# Mutating a nanobody against a GNAT acetyltransferase domain protein

The target is an acetyltransferase (GNAT) domain-containing protein from Sphingobacterium psychroaquaticum.

Target sequence: MQRKELQIEQVAAPVTWHLRLEVMYPGGSLRDVQLPDDFEGVHFGAYLENTLVGVISLFPDGKVAQFRKFAVKEYYQGQGIGRALLATVLTFCQTNGIEQLWCHARTTAEGFYEQIGMRRVGDLFYRGTLTYYRMEIDV

Starting nanobody, numbered sequentially along the chain: QVQLQESGGGLVQAGGSLRLSCAASGNISSLDFMGWYRQAPGKEREFVAAIFVGDLLLYADSVKGRFTISRDNAKNTVYLQMNSLKPEDTAVYYCASGFFRYWGQGTQVTVSS

Backbone model:
Amino acid sequence: MQRKELQIEQVAAPVTWHLRLEVMYPGGSLRDVQLPDDFEGVHFGAYLENTLVGVISLFPDGKVAQFRKFAVKEYYQGQGIGRALLATVLTFCQTNGIEQLWCHARTTAEGFYEQIGMRRVGDLFYRGTLTYYRMEIDV
Amino acid sequence: QVQLQESGGGLVQAGGSLRLSCAASGNISSLDFMGWYRQAPGKEREFVAAIFVGDLLLYADSVKGRFTISRDNAKNTVYLQMNSLKPEDTAVYYCASGFFRYWGQGTQVTVSS
């Protein structure tokens, strides 16, 4: 089987917006995917053969950071790209003195985050009809 | 529970080659990546290379073209072929899995000029 070499780079926030839209908010607009703090965040893009295939955005606050807008193009899912993006974020956290990484995960995605070592914290909560957990990992 | 065992470190002249091995045992069916990190004296631990499910590869820029990561699934072993070694590659090399959850003991690589 041919091995595929992934490239992961820190990118400007606008680089992430179209992929956020395509994967997370199909039929929406670019305004719907932009975050107020985008220009203060640290963003990563994953590329295969110069094609952007995944994104994740990190928002540090002291020794704690939240990631948001974690998305991999549907065609490329199941190939380890998401795990590679998270490994990159965790390495960034370690290098930059960040001691905890967290997110709000849909309850249906809890298993994925548990496999990478994140733990559920607190009770589930609702956003509309969807349920979420806060999930955390110590760095 | 996963156990990782590194081997293959040693002393080598600049320009030489080494092959590191990391054998995994335990509940390895739950692992979806294995990777190499290194730490030189007085420096922070840094990423070197990883292999993910589907044989997706990721390399640090400093080792691209010189190091090759590979996997033998029959032996549950990941290898790091290190060619064209430089003195700045001198470090303790650690095998890791489960992100930062499982670590091997480390193996010393020393590259002399």
């Amino acid at each position: 089987m041919q091995r595929k070499e992934l490239q992961i780079e820190q990118v400007a926030a606008p680089v992430t917006w179209h992929l956020r839209l395509e994967v997370m908010y199909p039929g929406g607009s670019l305004r719907d995917v932009q975050l107020p703090d985008d220009f203060e965040g640290v963003h990563f893009g994953a590329y295969l053969e110069n094609t952007l295939v995944g994104v994740i955005s990190l928002f540090p606050d002291g020794k704690v950071a939240q990631f948001r807008k974690f998305a991999v193009k549907e065609y490329y899912q199941g190939q380890g790209i998401g795990r590679a993006l998270l490994a990159t974020v965790l390495t960034f956290c370690q290098t930059n003195g960040i001691e905890q990484l967290w997110c709000h995960a849909r309850t249906t995605a809890e298993g994925f985050y548990e496999q990478i070592g994140m733990r559920r914290v607190g009770d589930l909560f609702y956003r509309g009809t969807l349920t979420y957990y806060r999930m955390e990992i110590d760095v | 529970q996963v156990q990782l065992q590194e081997s293959g470190g040693g002393l080598v002249q600049a320009g030489g080659s080494l092959r590191l091995s990391c054998a995994a045992s335990g509940n390895i069916s739950s692992l979806d990546f294995m990777g190499w990190y290194r730490q030189a004296p007085g420096k922070e631990r840094e990423f070197v290379a990883a292999i993910f499910v589907g044989d997706l590869l990721l390399y640090a820029d400093s080792v691209k073209g010189r190091f090759t990561i590979s996997r033998d699934n029959a032996k549950n072993t990941v290898y790091l072929q290190m060619n064209s070694l430089k003195p700045e590659d001198t470090a303790v090399y650690y095998c890791a899995s489960g992100f930062f959850r499982y670590w091997g003991q480390g193996t010393q690589v020393t590259v002399s000029s």

Every structure and binding outcome here is a prediction, computed rather than measured.

Candidate 1. On this prediction, Leu56Glu would make binding far weaker than in the starting design. The binder's Leu56, in CDR2, lies against target Lys4, Leu6, Gly80 and Ile81, whereas the glutamate variant finds no reliable placement. Burying a charge in this largely nonpolar site is probably too costly.

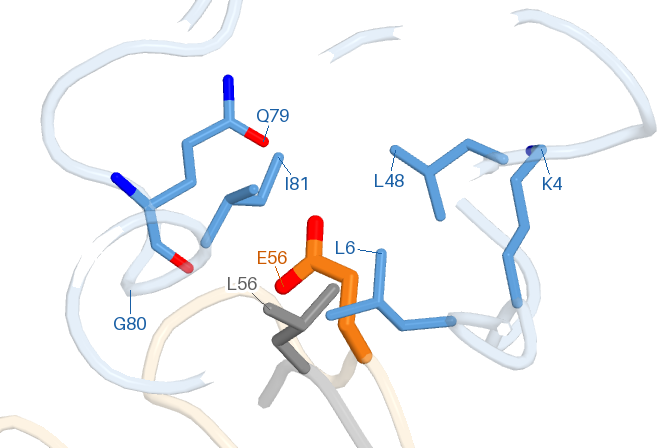
Leu56Glu beside target Lys4, Leu6, Gly80 and Ile81, with the old side chain gray, the new one orange and target residues blue. Here and below, any dashes link polar atoms that lie close in one sampled model; only those that persist from model to model count as bonds in the text.

Candidate 2. Put simply, Val53Ile with Leu58Arg is predicted to make the binder stick less tightly. In CDR2, Ile53 rests on target Gln79, which valine only grazed, while Arg58 keeps the contact with target Ile8 and adds a hydrogen bond to target Thr88. Charge beside Ile8 may outweigh these gains, but the two mutations cannot be judged separately.

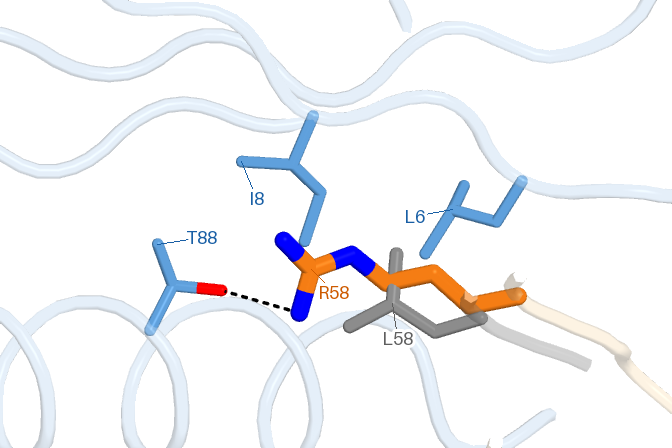
Leu58Arg with target Leu6, Ile8 and Thr88.

Candidate 3. The short version for Gly54Val with Phe99Lys: likely much worse binding. Gly54 in CDR2 has no steady partner, but Phe99 in CDR3 nestles among target Arg83, Leu86, Ala87, Leu90 and Ile116. No dependable complex emerges for the variant, plausibly because a charge replaces the ring on this mostly hydrophobic helical surface.

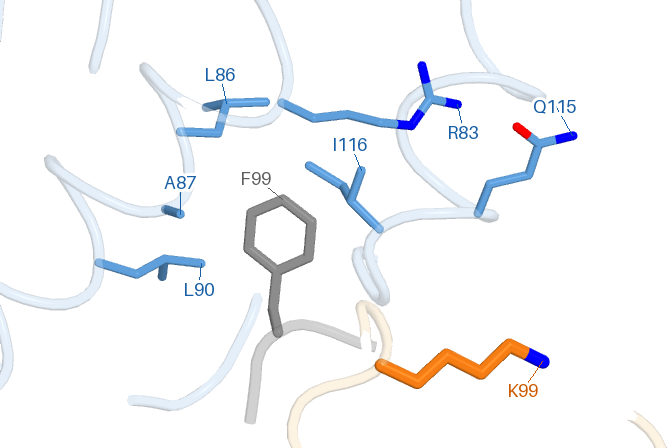
Phe99Lys, overlaid on the earlier design's pose, with target Arg83, Leu86, Ala87, Leu90 and Ile116.

Candidate 4. The expected effect on affinity of Val53Asn, Leu57Val and Phe100Leu is beneficial. Asn53 remains peripheral. Val57 preserves the backbone hydrogen bonds to target strand residues Lys4 and Leu6, and touches target Glu5 as well as Arg3. In CDR3, Leu100 keeps target Leu90 and reaches Gln94, while framework Tyr37 gains a hydrogen bond to target Thr91. The smaller side chains at 57 and 100 may seat the binder better, though no mutation earns individual credit. All three are carried forward.

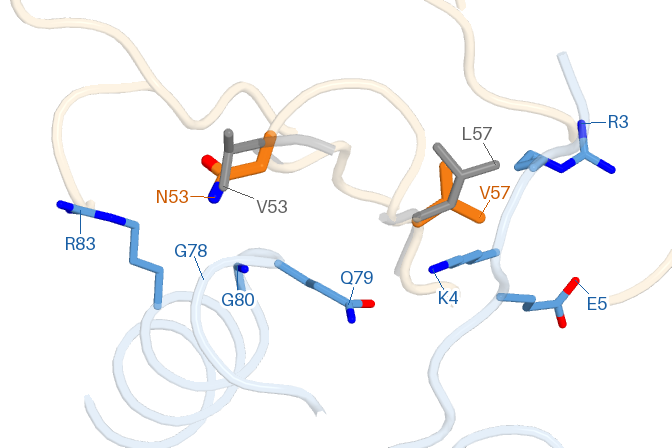
Leu57Val and Val53Asn with target Arg3, Lys4, Glu5, Gly78 and Gln79.

Candidate 5. As modelled, Phe99Tyr would make binding stronger than in the best design so far. The ring still meets target Arg83, Ala87 and Ile116 but leaves Leu90, and binder Leu100 picks up target Thr91. A hydroxyl may suit the polar edge of this site, near the arginine, while preserving aromatic packing. Tyr99 is kept.

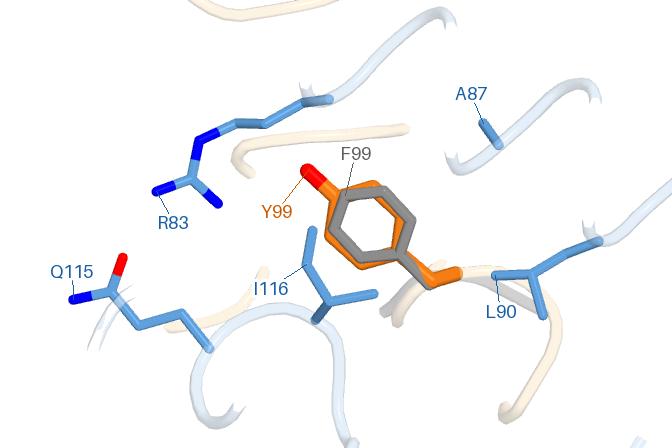
Phe99Tyr with target Arg83, Ala87, Leu90 and Ile116.

Candidate 6. In plain terms, Arg101His is predicted to loosen the binder's hold. Arg101 in CDR3 only brushes target Gln115, Ile116 and Gly117, whereas histidine settles against target Ile137. These contacts do not explain the loss, and arginine stays.

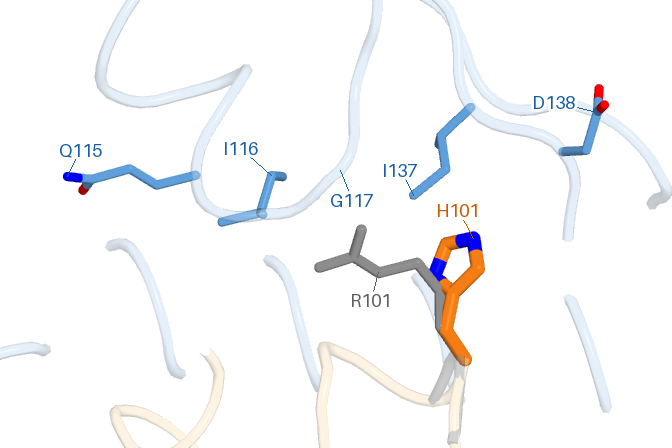
Arg101His with target Gln115, Ile116, Gly117 and Ile137.

Candidate 7. In short, Met34Val with Gly54Lys likely gives better binding. Position 34 in CDR1 has no lasting target contact before or after, and Lys54 merely skims target Gly78. Binder Tyr99, however, gains a hydrogen bond to target Arg83, so the benefit may come indirectly, through loop positioning by either mutation. Both join the best design so far.

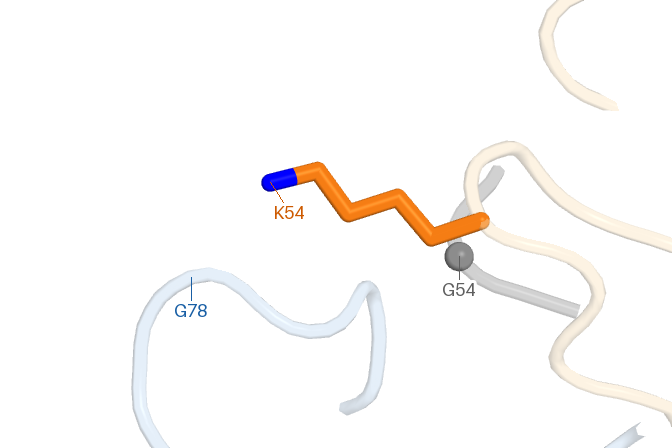
Gly54Lys with target Gly78.

Candidate 8. The predicted effect of Phe52Trp on affinity is strongly detrimental. Phe52 in CDR2 covers Arg83, Ala84 and Ala87 on a target helix. Tryptophan loses Ala87, and binder Tyr99 loses its hydrogen bond to target Arg83. The larger ring probably fits poorly over the two small alanines.

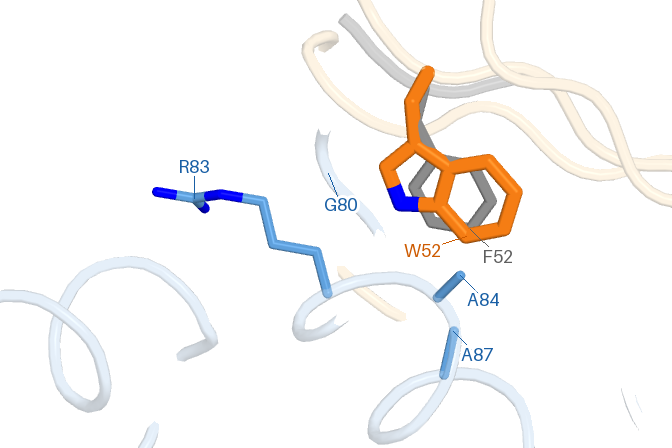
Phe52Trp with target Arg83, Ala84 and Ala87.

Candidate 9. On this prediction, Tyr99Trp would make binding weaker. Tryptophan adds contacts with target Ala87 and Leu90 and a hydrogen bond to the backbone of target Gln115. It gives up the hydrogen bond to target Arg83, however, and binder Leu100 parts from target Thr91. Broader coverage apparently fails to repay those losses.

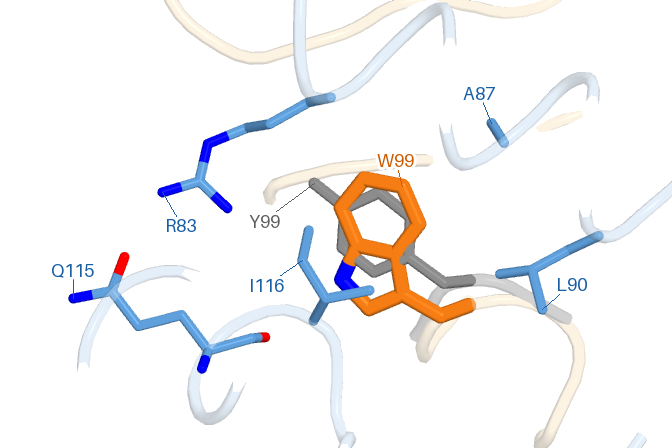
Tyr99Trp with target Arg83, Ala87, Leu90, Gln115 and Ile116.

Candidate 10. Put simply, Phe52Ser is expected to make the binder stick far less tightly. Serine abandons target Arg83, Ala84 and Ala87 and scarcely reaches Gln79. New contacts appear elsewhere, including a salt bridge from binder Asp55 to target Arg3, but they seem unable to replace a ring lying on the helix.

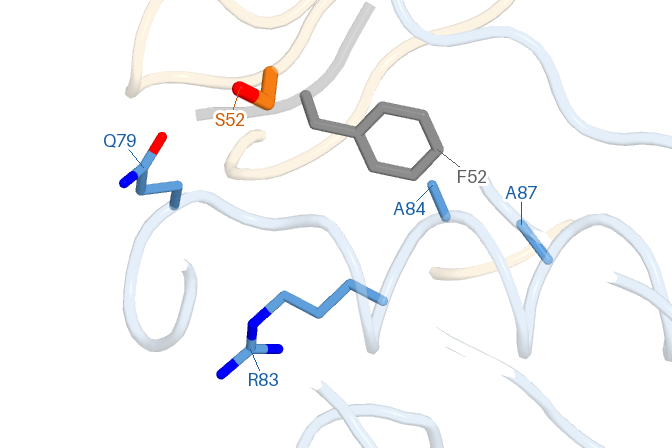
Phe52Ser with target Gln79, Arg83, Ala84 and Ala87.

Candidate 11. The short version for Asp55Ser with Tyr99Arg: likely far worse binding. Asp55 in CDR2 leans on target Arg3 and pairs backbone to backbone with target Lys4, while Tyr99 engages target Arg83 and Ile116. The variant cannot be placed with confidence. Repulsion between binder Arg99 and target Arg83 is plausible, although the serine may contribute.

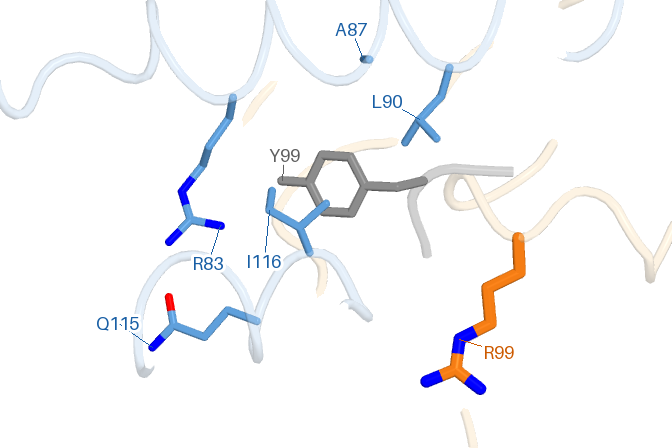
Tyr99Arg, overlaid on the earlier design's pose, with target Arg83, Ala87, Leu90 and Ile116.

Candidate 12. For Tyr99Asp, the computed effect on affinity is severely detrimental. Tyrosine's contacts with target Arg83 and Ile116 give way to an uncertain binding arrangement. Aspartate could in principle pair with the arginine, so the result suggests that complementary charge cannot substitute for the ring's packing.

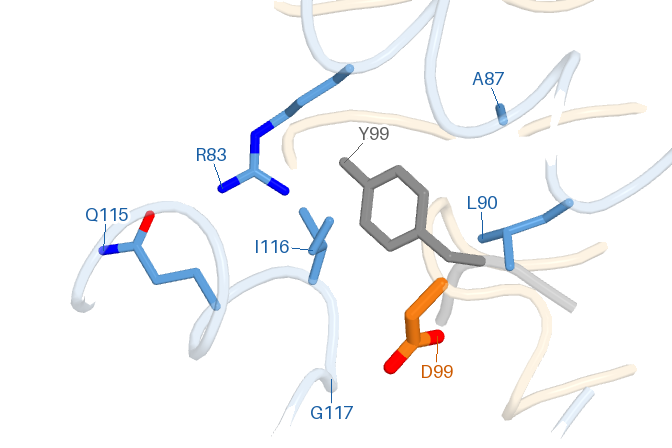
Tyr99Asp with target Arg83, Ala87, Leu90 and Ile116.

Candidate 13. As modelled, Phe52Tyr would make binding much weaker. Like tryptophan, tyrosine retains target Arg83 and Ala84 but loses Ala87. In the framework, Lys64 gains a salt bridge to target Glu5, and Ile69 loses a backbone hydrogen bond to target Arg3. This site seems to have neither room nor a partner for the added hydroxyl.

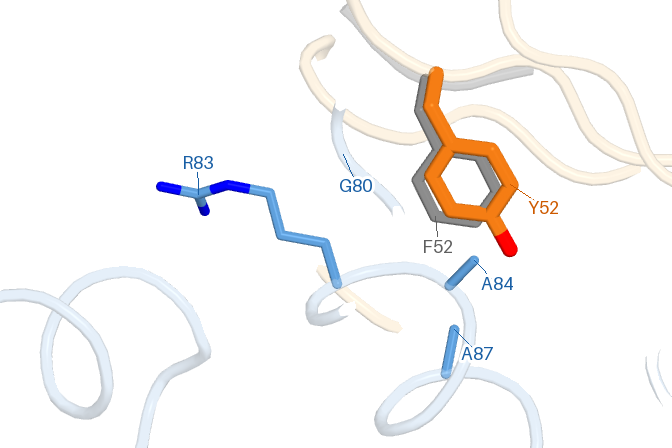
Phe52Tyr with target Arg83, Ala84 and Ala87.

Candidate 14. In plain terms, Gly98Leu with Tyr99Leu is predicted to loosen the binder's hold greatly. Position 98 in CDR3 remains marginal, while Leu99 contacts target Ala87, Leu90 and Ile116 but no longer Arg83. Binder Tyr37, Phe52 and Asp55 also lose interactions. The missing ring, the lost flexibility of glycine, or both may unsettle the wider interface.

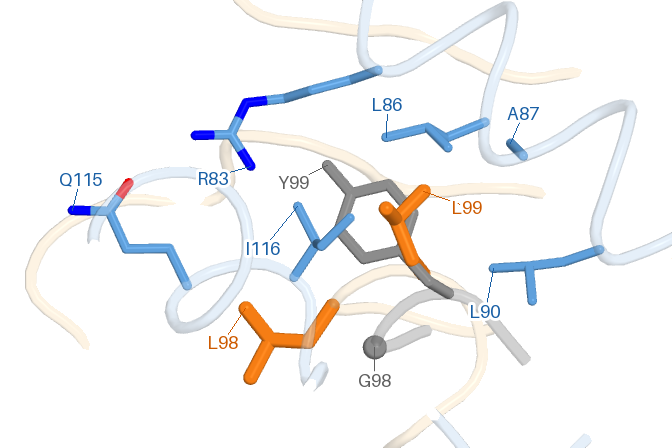
Tyr99Leu and Gly98Leu with target Arg83, Ala87, Leu90, Gln115 and Ile116.

Candidate 15. In short, Val57Lys likely gives much worse binding. Lysine maintains the backbone bonds to target Lys4 and Leu6 but forfeits valine's packing against target Arg3 and Glu5. Binder Asp55 and Ile69 also lose their backbone bonds to the target. A long, positive side chain may be unwelcome beside target Arg3 and Lys4.

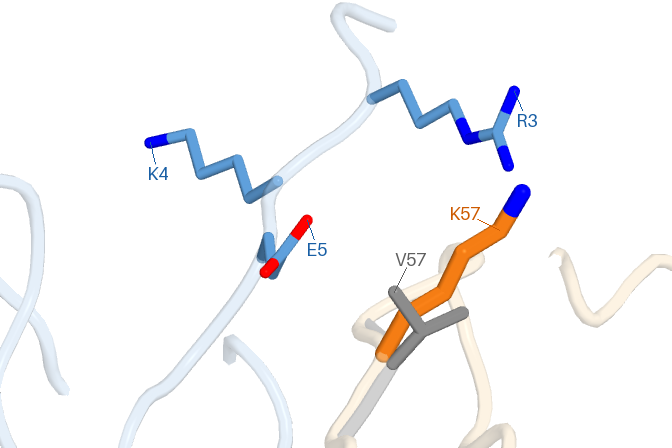
Val57Lys with target Arg3, Lys4 and Glu5.

Candidate 16. The expected effect on affinity of Leu56Trp, Tyr59Leu and Leu100Ile is strongly detrimental. Beforehand, Leu56 fills the site around target Leu6 and Ile81, Tyr59 in CDR2 rests on target Glu5, and Leu100 meets target Leu90, Thr91 and Gln94. Afterwards there is no convincing complex. Crowding by tryptophan is one possible cause, but the mutations are not separated.

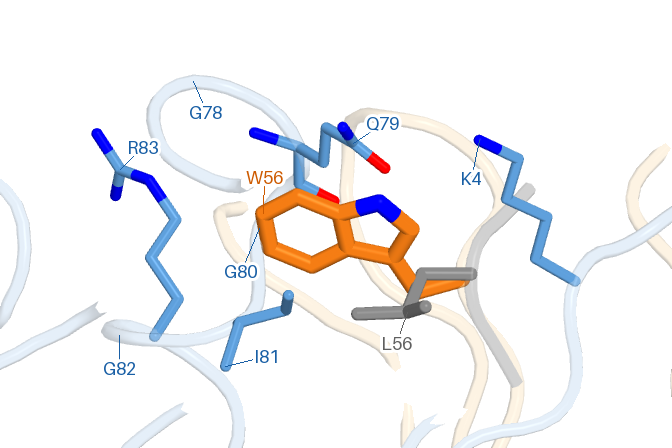
Leu56Trp, overlaid on the earlier design's pose, with target Lys4, Gly80 and Ile81.

Candidate 17. On this prediction, Tyr59Ala with Leu100Phe would make binding far weaker. Alanine removes the ring that lay on target Glu5, phenylalanine adds bulk near target Leu90, Thr91 and Gln94, and the binder's placement becomes unreliable. The starting design accommodates Phe100, which casts suspicion on Tyr59Ala, although the surrounding sequence now differs.

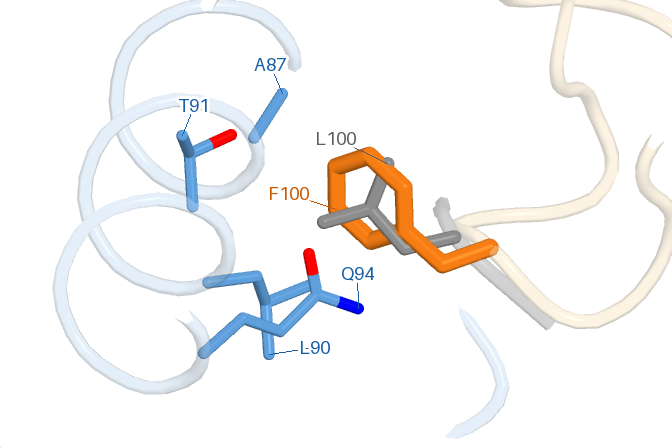
Leu100Phe with target Ala87, Leu90, Thr91 and Gln94.

The best design overall is candidate 7, which carries Met34Val, Val53Asn, Gly54Lys, Leu57Val, Phe99Tyr and Phe100Leu. It is predicted to bind far better than the start, with a confidently modelled interface.

Final sequence: QVQLQESGGGLVQAGGSLRLSCAASGNISSLDFVGWYRQAPGKEREFVAAIFNKDLVLYADSVKGRFTISRDNAKNTVYLQMNSLKPEDTAVYYCASGYLRYWGQGTQVTVSS

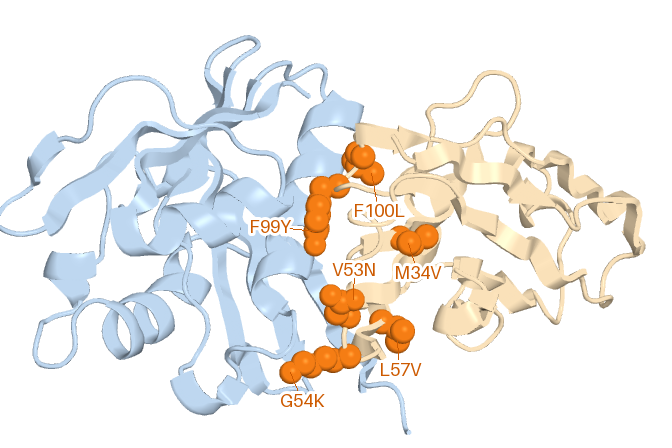
The final complex, with the target pale blue, the binder pale orange and side chains that differ from the start as orange spheres.

The predictions favor a binder that holds both the target's N-terminal strand and its neighboring helical face. Along the strand, binder positions 55 and 57 supply backbone hydrogen bonds. The favored design supports these with compact nonpolar side chains, Leu56, Val57 and Leu58, followed by the ring of Tyr59. Glutamate at 56 and lysine at 57 are each strongly disfavored, while the evidence at 58 and 59 comes only from combined mutations.

On the helical face, binder Asp32 forms a salt bridge with target Arg83, and two binder rings lie against the same arginine. Position 52 prefers phenylalanine by a wide margin over serine, tyrosine or tryptophan. Position 99 prefers tyrosine, which can both pack and hydrogen-bond, over phenylalanine or tryptophan, and every variant without a ring there fares far worse. Binder Leu100 and Tyr37 complete the contact around target Thr91. Overall, the predictions favor closely fitted side chains at these core positions and disfavor new charge or extra bulk, even when it brings additional contacts.